# Reading a minibinder interface on an Aeromonas DUF2787 protein

A leucine in a loop of the target, a DUF2787 domain-containing protein from Aeromonas, offered a binder both a nonpolar side chain to lean on and a backbone open to hydrogen bonding. A 94-residue minibinder was modelled against this loop and the helix beside it. Every structure and ranking here was a computer prediction of binding, and none was measured.

Target sequence: MTIPFQAEGQLLPVSPWLKSQLAEMVSQQRINLEPLTALTFRFNDPNYSATQGGYHPVEIRLVRGLNGWLFDTITDFSYQGYGDWAELNKELDFDFLSPEFTHIYLGVLEHDDAIELYQLWELNFQSYCQINAFQTSLTTA

Starting binder: SEKEREIELLEKAIKILEDARAKYAREGDADYYRNAVKEAQELAKGYAELEVYQRVKIVIDMVREFLSHRVNIDPPVNKGIMLLKIALKRVKRK

Structure prediction before any mutation:
């Protein structure tokens, strides 16, 4: 029922809600964490497209550290470009381990700005999950 | 100055969206947001020579796209407002 997260060294205020959601996904698929070194959670709106819009895809990656699991990245994607040439790109990227936090329109974010944007992002993400906006998948390594 | 005009654009765009959010909170009519997006788009055209213009335009276009999906409207508007406020802080620091 739980992912043993390493408690210290977390640079952004990741909520207990998000940690519990990821743990529930692991539990529902009955995954044994012991042999694993990475977990990748993907959240996709099957109706999202450059022309119709929709909920942006999200990818959350965890890696095994010395004293528990660590957030590696939290990434939000959107279509960029014009018409038939629109391509899906990283829009918001929280790279916990580098660390580096970026938004495609603003570039690299100062840490205090990244904290504020992260908190808003997670609040939005939680609301989208509550309305079942995403199909979810989990891959392991 | 150019900096003063960049601040002016950003502050006005933020105010347009915040005023619409307040009206939506009171009256529940999503047309306040749709009208605010149109107003901000027109405002930005008067500043097309500024470096920050493209960032404002893209943020406003992002908010408009999300309004069409009839889901919690506040989250997309709040994201747009936050991005504009971060841009404003950067311009003021120059």
């Amino acid at each position: 029922m739980t992912i043993p997260f390493q408690a210290e060294g977390q640079l952004l205020p990741v909520s207990p809600w998000l940690k519990s959601q990821l743990a529930e996904m692991v539990s529902q698929q009955r995954i044994n964490l012991e042999p694993l070194t990475a977990l990748t959670f993907r959240f996709n709106d099957p109706n999202y497209s450059a022309t119709q819009g929709g909920y942006h895809p999200v990818e959350i990656r965890l890696v095994r550290g010395l004293n528990g699991w660590l957030f590696d990245t939290i990434t939000d994607f959107s279509y960029q470009g014009y018409g038939d040439w629109a391509e899906l790109n990283k829009e918001l990227d929280f790279d916990f381990l580098s660390p580096e936090f970026t938004h495609i329109y603003l570039g690299v974010l100062e840490h205090d700005d990244a904290i504020e944007l992260y908190q808003l992002w997670e609040l939005n993400f939680q609301s989208y999950c509550q309305i079942n906006a995403f199909q979810t998948s989990l891959t392991t390594a | 100055s150019e900096k003063e005009r960049e601040i002016e654009l950003l502050e006005k765009a933020i105010k347009i969206l915040e005023d619409a959010r307040a009206k939506y909170a009171r009256e529940g009519d999503a047309d306040y947001y749709r009208n605010a997006v149109k107003e901000a788009q027109e405002l930005a055209k008067g500043y097309a020579e500024l470096e920050v213009y493209q960032r404002v335009k893209i943020v406003i276009d992002m908010v408009r796209e999300f309004l069409s999906h009839r889901v919690n409207i506040d989250p997309p508007v709040n994201k747009g407002i936050m991005l504009l406020k971060i841009a404003l802080k950067r311009v003021k620091r120059k």

That leucine was target Leu106. From the binder's fourth helix, Leu83, Ile86 and Arg90 gathered around it, while Asn78 and Met82 rested on target Leu120. Binder Lys79 formed a salt bridge with target Glu91, and binder Lys89 with target Asp113 and Glu116. From the binder's third helix, Ile58, Phe66 and His69 met target Tyr105, His56 and Gly53, respectively.

All mutations were in the binder. Each variant was made from, and compared with, the working design, meaning the best one up to that point.

## The fourth helix against target Leu120 and Leu106

The first variant, M82H+A87E, ranked lower than the start. Binder Met82 had lain against target Glu116 and Leu120, and binder Ala87 had grazed target Leu106. The variant could not be placed reliably, so its contacts were unknown, but both mutations put polar groups near leucines.

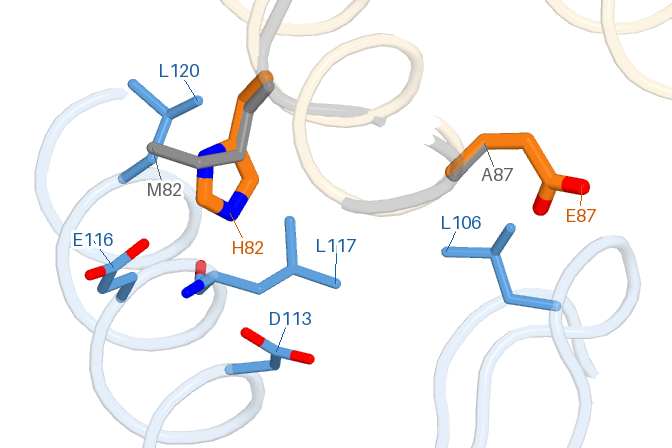
M82H+A87E laid onto the earlier pose near target Leu106, Glu116 and Leu120, with old side chains gray, new ones orange and target residues blue. The close-ups each come from a single predicted structure, whose polar contacts are dashed; the discussion ignores those that don't recur across predictions.

E65F+M82S also ranked lower, again with no dependable structure. Binder Glu65 had only brushed target Ala50 and Gly53. Serine was probably too short to replace methionine against target Leu120, although the phenylalanine may have shared the blame.

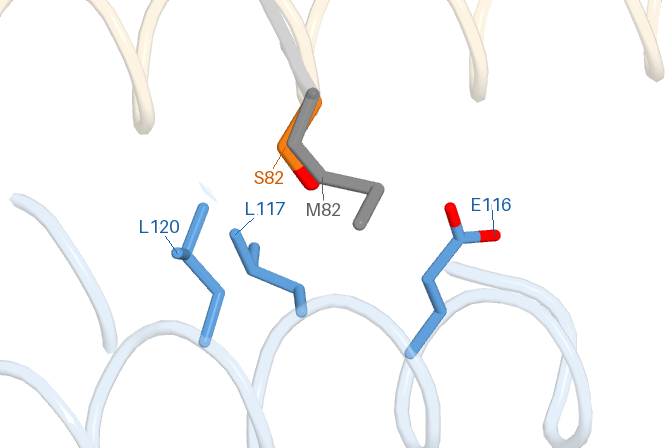
M82S beside target Glu116, Leu117 and Leu120.

On its own, M82H ranked lower, so this mutation sufficed for a loss. Its placement was uncertain too, but a flexible, nonpolar methionine plausibly fitted target Leu120 better than a rigid, polar ring.

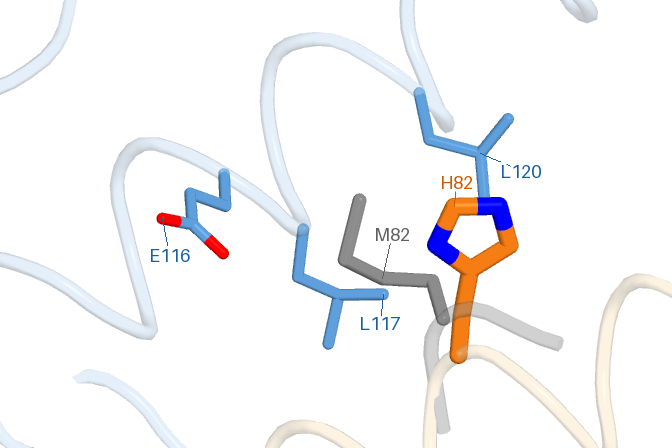
M82H beside target Glu116, Leu117 and Leu120.

With A87V+R90F, the design ranked lower. Binder Arg90 had hydrogen-bonded to the backbone of target Leu106 and Val108, which a phenylalanine side chain cannot do, and valine added bulk near Leu106. Without a trustworthy model of the complex, neither explanation could be checked. The start remained the working design.

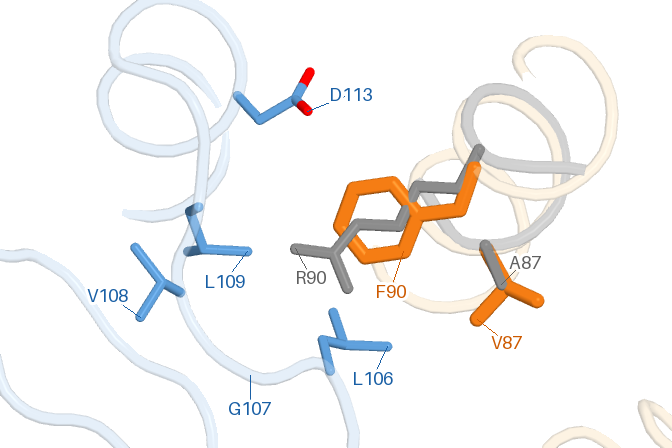
A87V+R90F at the target loop from Leu106 to Leu109.

## The target's tyrosine loops and acidic patch

I58N+R70I ranked far higher and became the working design. Binder Asn58 lay against target Tyr105, as isoleucine had. In a binder loop, Arg70 had lacked a lasting partner, whereas Ile70 settled onto target Gly54 and Tyr55, a natural surface for a nonpolar side chain. Binder Met82 also reached target Leu117. The new packing probably helped, but this variant could not divide the credit between its mutations.

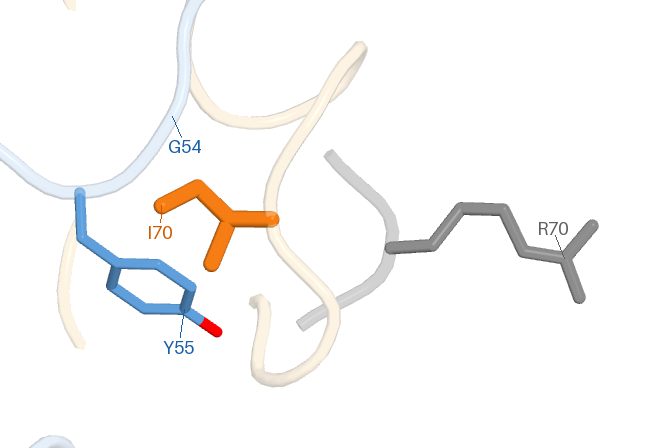
R70I at target Gly54 and Tyr55, with the old binder laid onto the new pose.

Next came K89R, which ranked higher and was kept. In the working design, binder Lys89 had paired only with target Asp113, while Arg89 bridged to Glu116 as well. Arginine's broad, positively charged tip seemed well suited to spanning acids one helical turn apart.

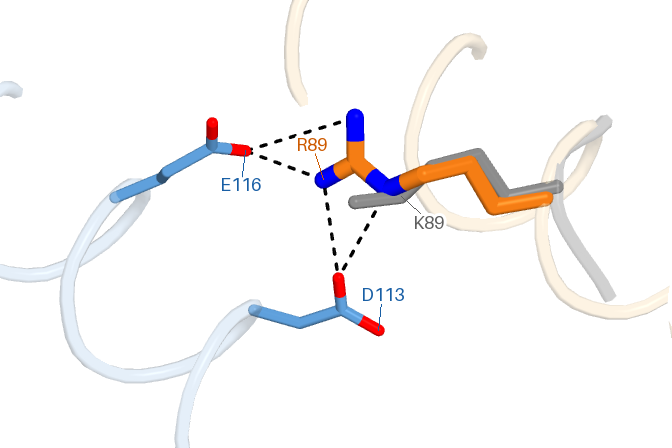
K89R facing target Asp113 and Glu116.

R90M ranked higher still and was carried forward. Binder Met90 gave up arginine's hydrogen bond to the backbone of target Leu106 but stayed against that residue, and binder Arg55 gained both packing and a backbone hydrogen bond there. A flexible, uncharged side chain at position 90 may simply have suited this loop better.

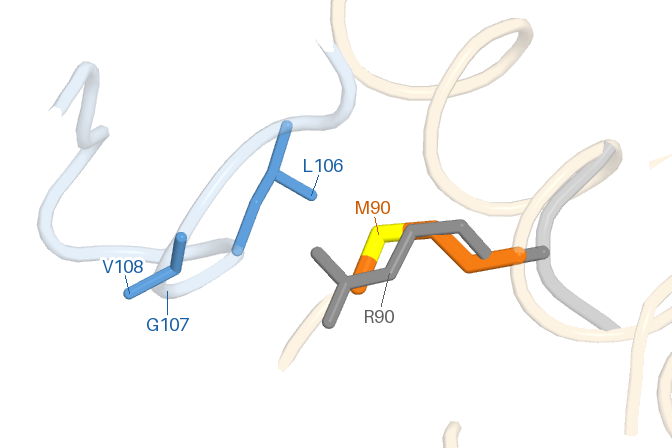
R90M alongside target Leu106, Gly107 and Val108.

The reversion N58I ranked lower. Both side chains rested on target Tyr105, so the contacts did not explain the difference. The result did suggest that binder Asn58 had contributed to the earlier paired gain.

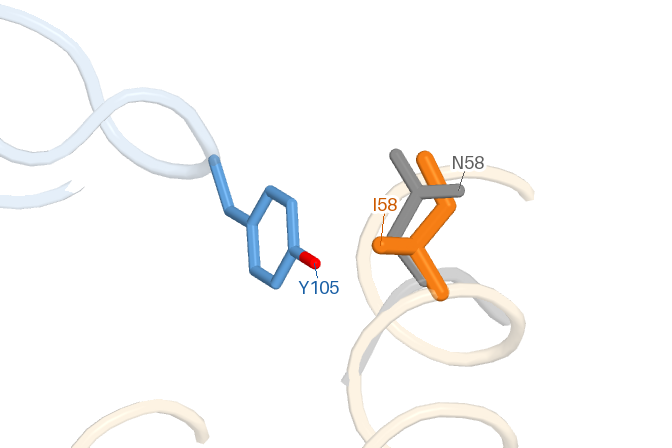
N58I next to target Tyr105.

N58F+E65D left the ranking about the same and was not adopted. The larger binder Phe58 reached target Glu91 and His103 as well as Tyr105, while binder Asp65 lost a faint touch on target Gly53. Elsewhere, binder Gln54 and Arg55 gained contact with target Tyr105 as binder Met62 lost it, and binder Leu83 left target Leu106. Gains and losses may have cancelled.

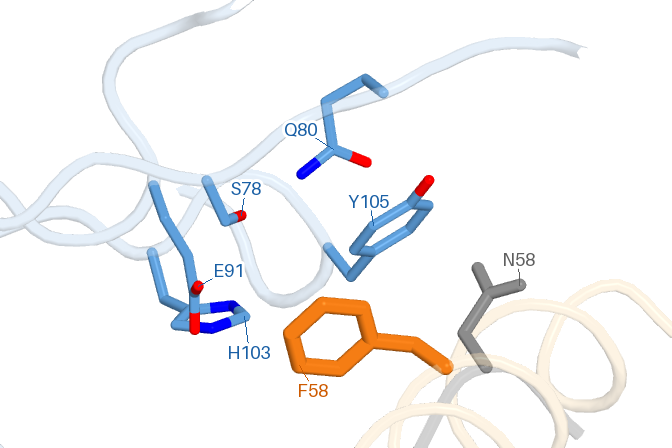
N58F among target Glu91, His103 and Tyr105.

H69Y ranked about level, so histidine stayed. At the end of the binder's third helix, either ring lay on target Gln52 and Gly53, and the hydrogen bond moved from the backbone of target Gln52 to that of Thr51. One polar aromatic apparently stood in for another.

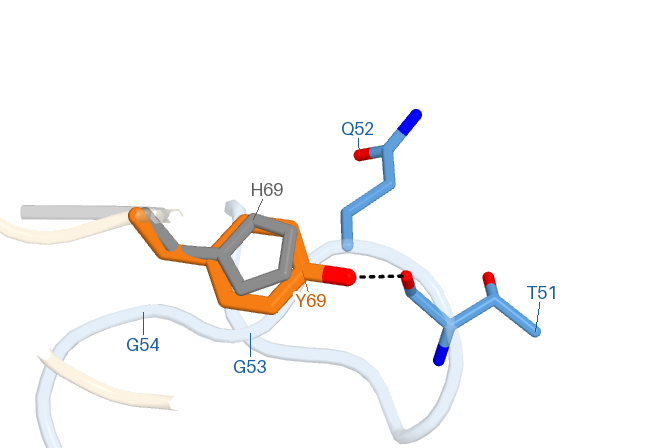
H69Y at the target loop from Thr51 to Gly54.

## The middle of the interface and its charged borders

N78M+M82W ranked far lower. Binder Met78 scarcely reached target Leu120, where asparagine had rested, and binder Trp82 kept target Glu116 and Leu120 but lost Leu117. Binder Pro75 also parted from target Asn124. The bulky tryptophan may have wedged the helices apart, though it was not tested alone.

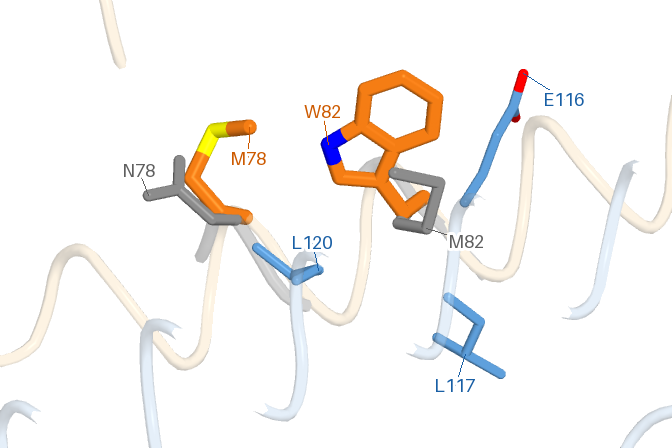
N78M+M82W opposite target Glu116, Leu117 and Leu120.

R55K+R93K made little difference to the ranking and was set aside. Binder Lys55 still touched target Leu106 but lacked arginine's hydrogen bonds to the backbone of target Tyr105 and Leu106. At binder position 93, the salt bridge switched from target Asp113 to Glu110. Both mutations kept a long, positive side chain, which may have been enough.

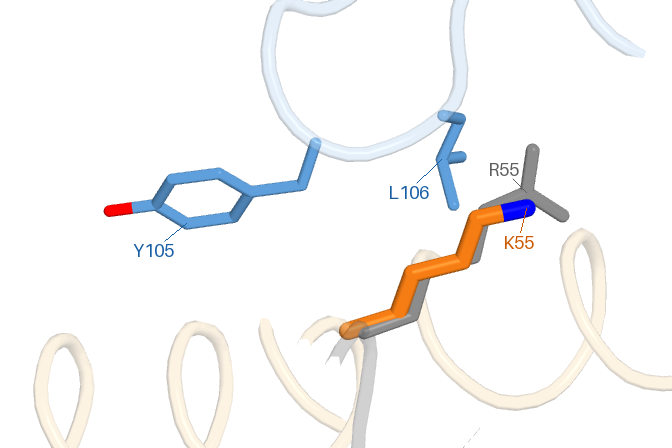
R55K near target Tyr105 and Leu106.

The pair V59Y+K79L ranked far lower. Binder Tyr59 lay on target Tyr105 and Leu106, where valine had only skimmed Tyr105, but binder Arg55 and Leu83 lost hold of that leucine. Binder Leu79 could not form lysine's salt bridge to target Glu91 and made only glancing contacts with the target helix. Crowding, the missing charge, or both could have been responsible.

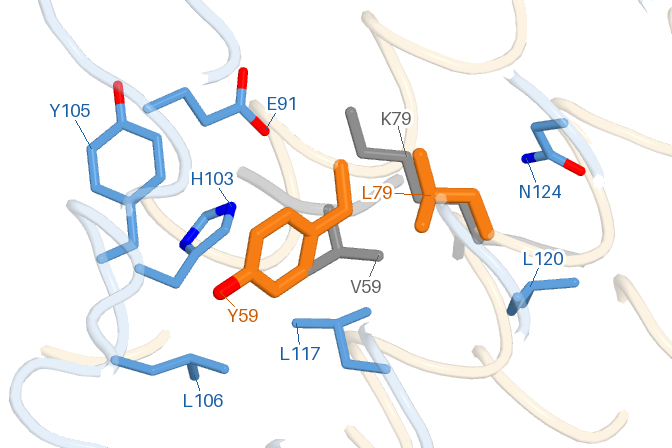
V59Y+K79L with target Glu91, Tyr105, Leu106 and Leu120.

E65M+R89L likewise ranked far lower, and no reliable arrangement emerged. Binder Glu65 had hardly met the target, whereas binder Arg89 had bridged target Asp113 and Glu116. Leaving those acids facing a leucine was the likelier cause, but the mutations were not separated.

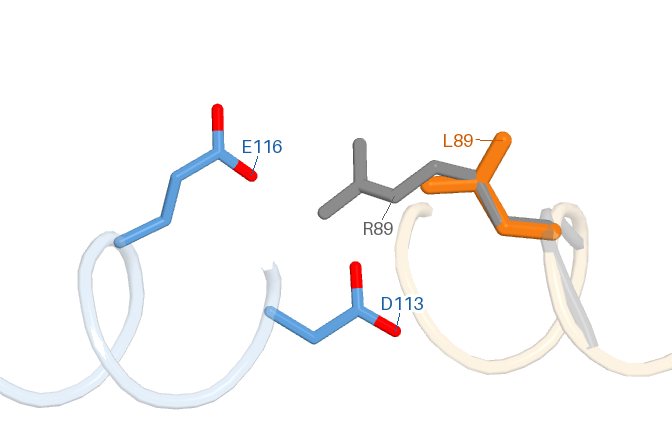
R89L laid onto the earlier pose beside target Asp113 and Glu116.

## The target's Gly53 loop and the surface around Leu106

Combining R55K+H69Y gave about the same rank, and the working design stood. Binder Lys55 again touched target Leu106 without the backbone hydrogen bonds, and binder Tyr69 lay on target Gly53 and Gly54 without histidine's bond to target Gln52. These bonds therefore appeared dispensable.

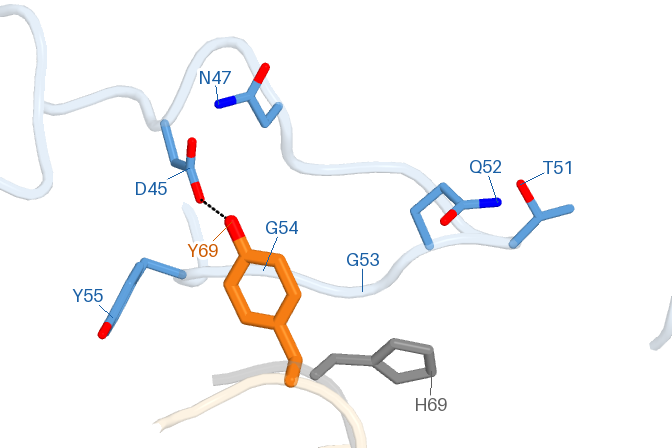
H69Y near target Gln52, Gly53, Gly54 and Tyr55.

M90Q ranked roughly even and was not kept. Binder Gln90 traded methionine's packing on target Leu106 for a hydrogen bond to its backbone, while binder Arg55 lost its bonds to that loop. Glutamine resembles methionine in being flexible and uncharged, which may be why either served.

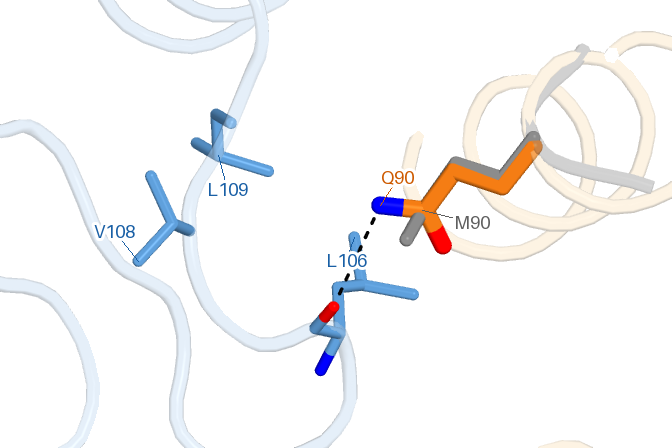
M90Q beside target Leu106, Val108 and Leu109.

With N78I+I86Y, the design ranked far lower. Binder Tyr86 touched target Leu106, Asp113 and Leu117, as isoleucine had, but the whole binder shifted. Its residue 78 moved from target Leu120 to Tyr128, its Arg55 left the target's Leu106 loop, and its Asn72 met target Gln52 and Gly54. The tyrosine may have been too large for the original fit, though N78I could also have contributed.

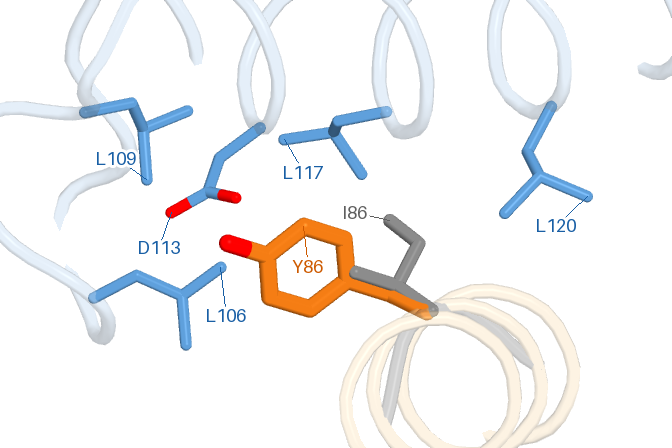
I86Y among target Leu106, Asp113 and Leu117, with the old binder laid onto the new pose.

H69Y+I73P ranked higher and became the working design. Binder Tyr69 stretched across target Gly53, Gly54 and Tyr55, replacing histidine's contacts with Gln52 and Gly53. Neither isoleucine nor proline at binder position 73 held steadily to the target. Because H69Y alone had changed little, the proline seemed to matter indirectly, perhaps by stiffening the start of the fourth helix. Whether it needed the tyrosine went untested.

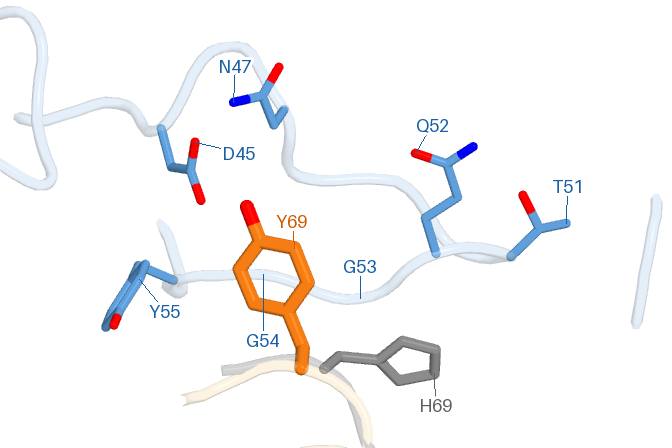
H69Y along target Gly53, Gly54 and Tyr55.

L83P ranked far lower. Binder Leu83 had nestled among target His103, Leu106 and Leu117, and proline kept only His103. Binder Pro75 also lost target Asn124 and Tyr128. Proline is often comfortable in a helix's first turn, but in the middle it breaks backbone hydrogen bonding, so here it probably distorted the helix as well as removing packing.

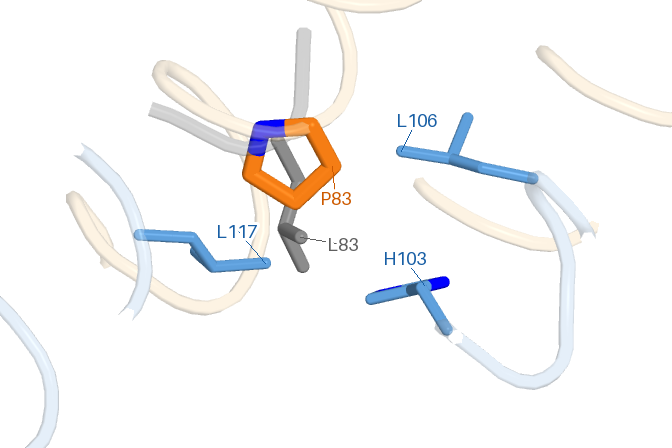
L83P facing target His103, Leu106 and Leu117.

## The interface as a whole

The best design carried I58N+H69Y+R70I+I73P+K89R+R90M and ranked far higher than the start in predicted binding, with a confidently modelled interface.

Final binder: SEKEREIELLEKAIKILEDARAKYAREGDADYYRNAVKEAQELAKGYAELEVYQRVKNVIDMVREFLSYIVNPDPPVNKGIMLLKIALRMVKRK

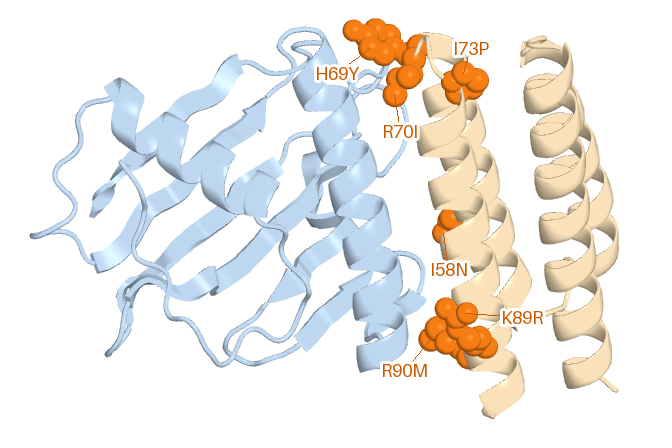
The final complex, with the target pale blue, the binder pale orange and side chains that differ from the start as orange spheres.

The predictions favored a binder whose fourth helix laid medium-sized nonpolar side chains, Met82, Leu83 and Ile86, against target Leu106, Leu117 and Leu120. Positive charges bordered this strip, with binder Lys79 meeting target Glu91 and arginine preferred at position 89 for target Asp113 and Glu116. At binder position 90, uncharged methionine or glutamine did best.

Toward the target's tyrosines, the favored design set Asn58 against target Tyr105, and Tyr69 and Ile70 against target Tyr55, with Pro73 starting the binder's fourth helix. Binder positions 55 and 93 accepted lysine in place of arginine.

The predictions argued against histidine at binder position 82, isoleucine at 58 and proline in the middle of the fourth helix. On the less certain evidence of paired mutations, they also disfavored serine at 82, large aromatic rings at 59, 82, 86 or 90, and removing the positive charge at 79 or 89.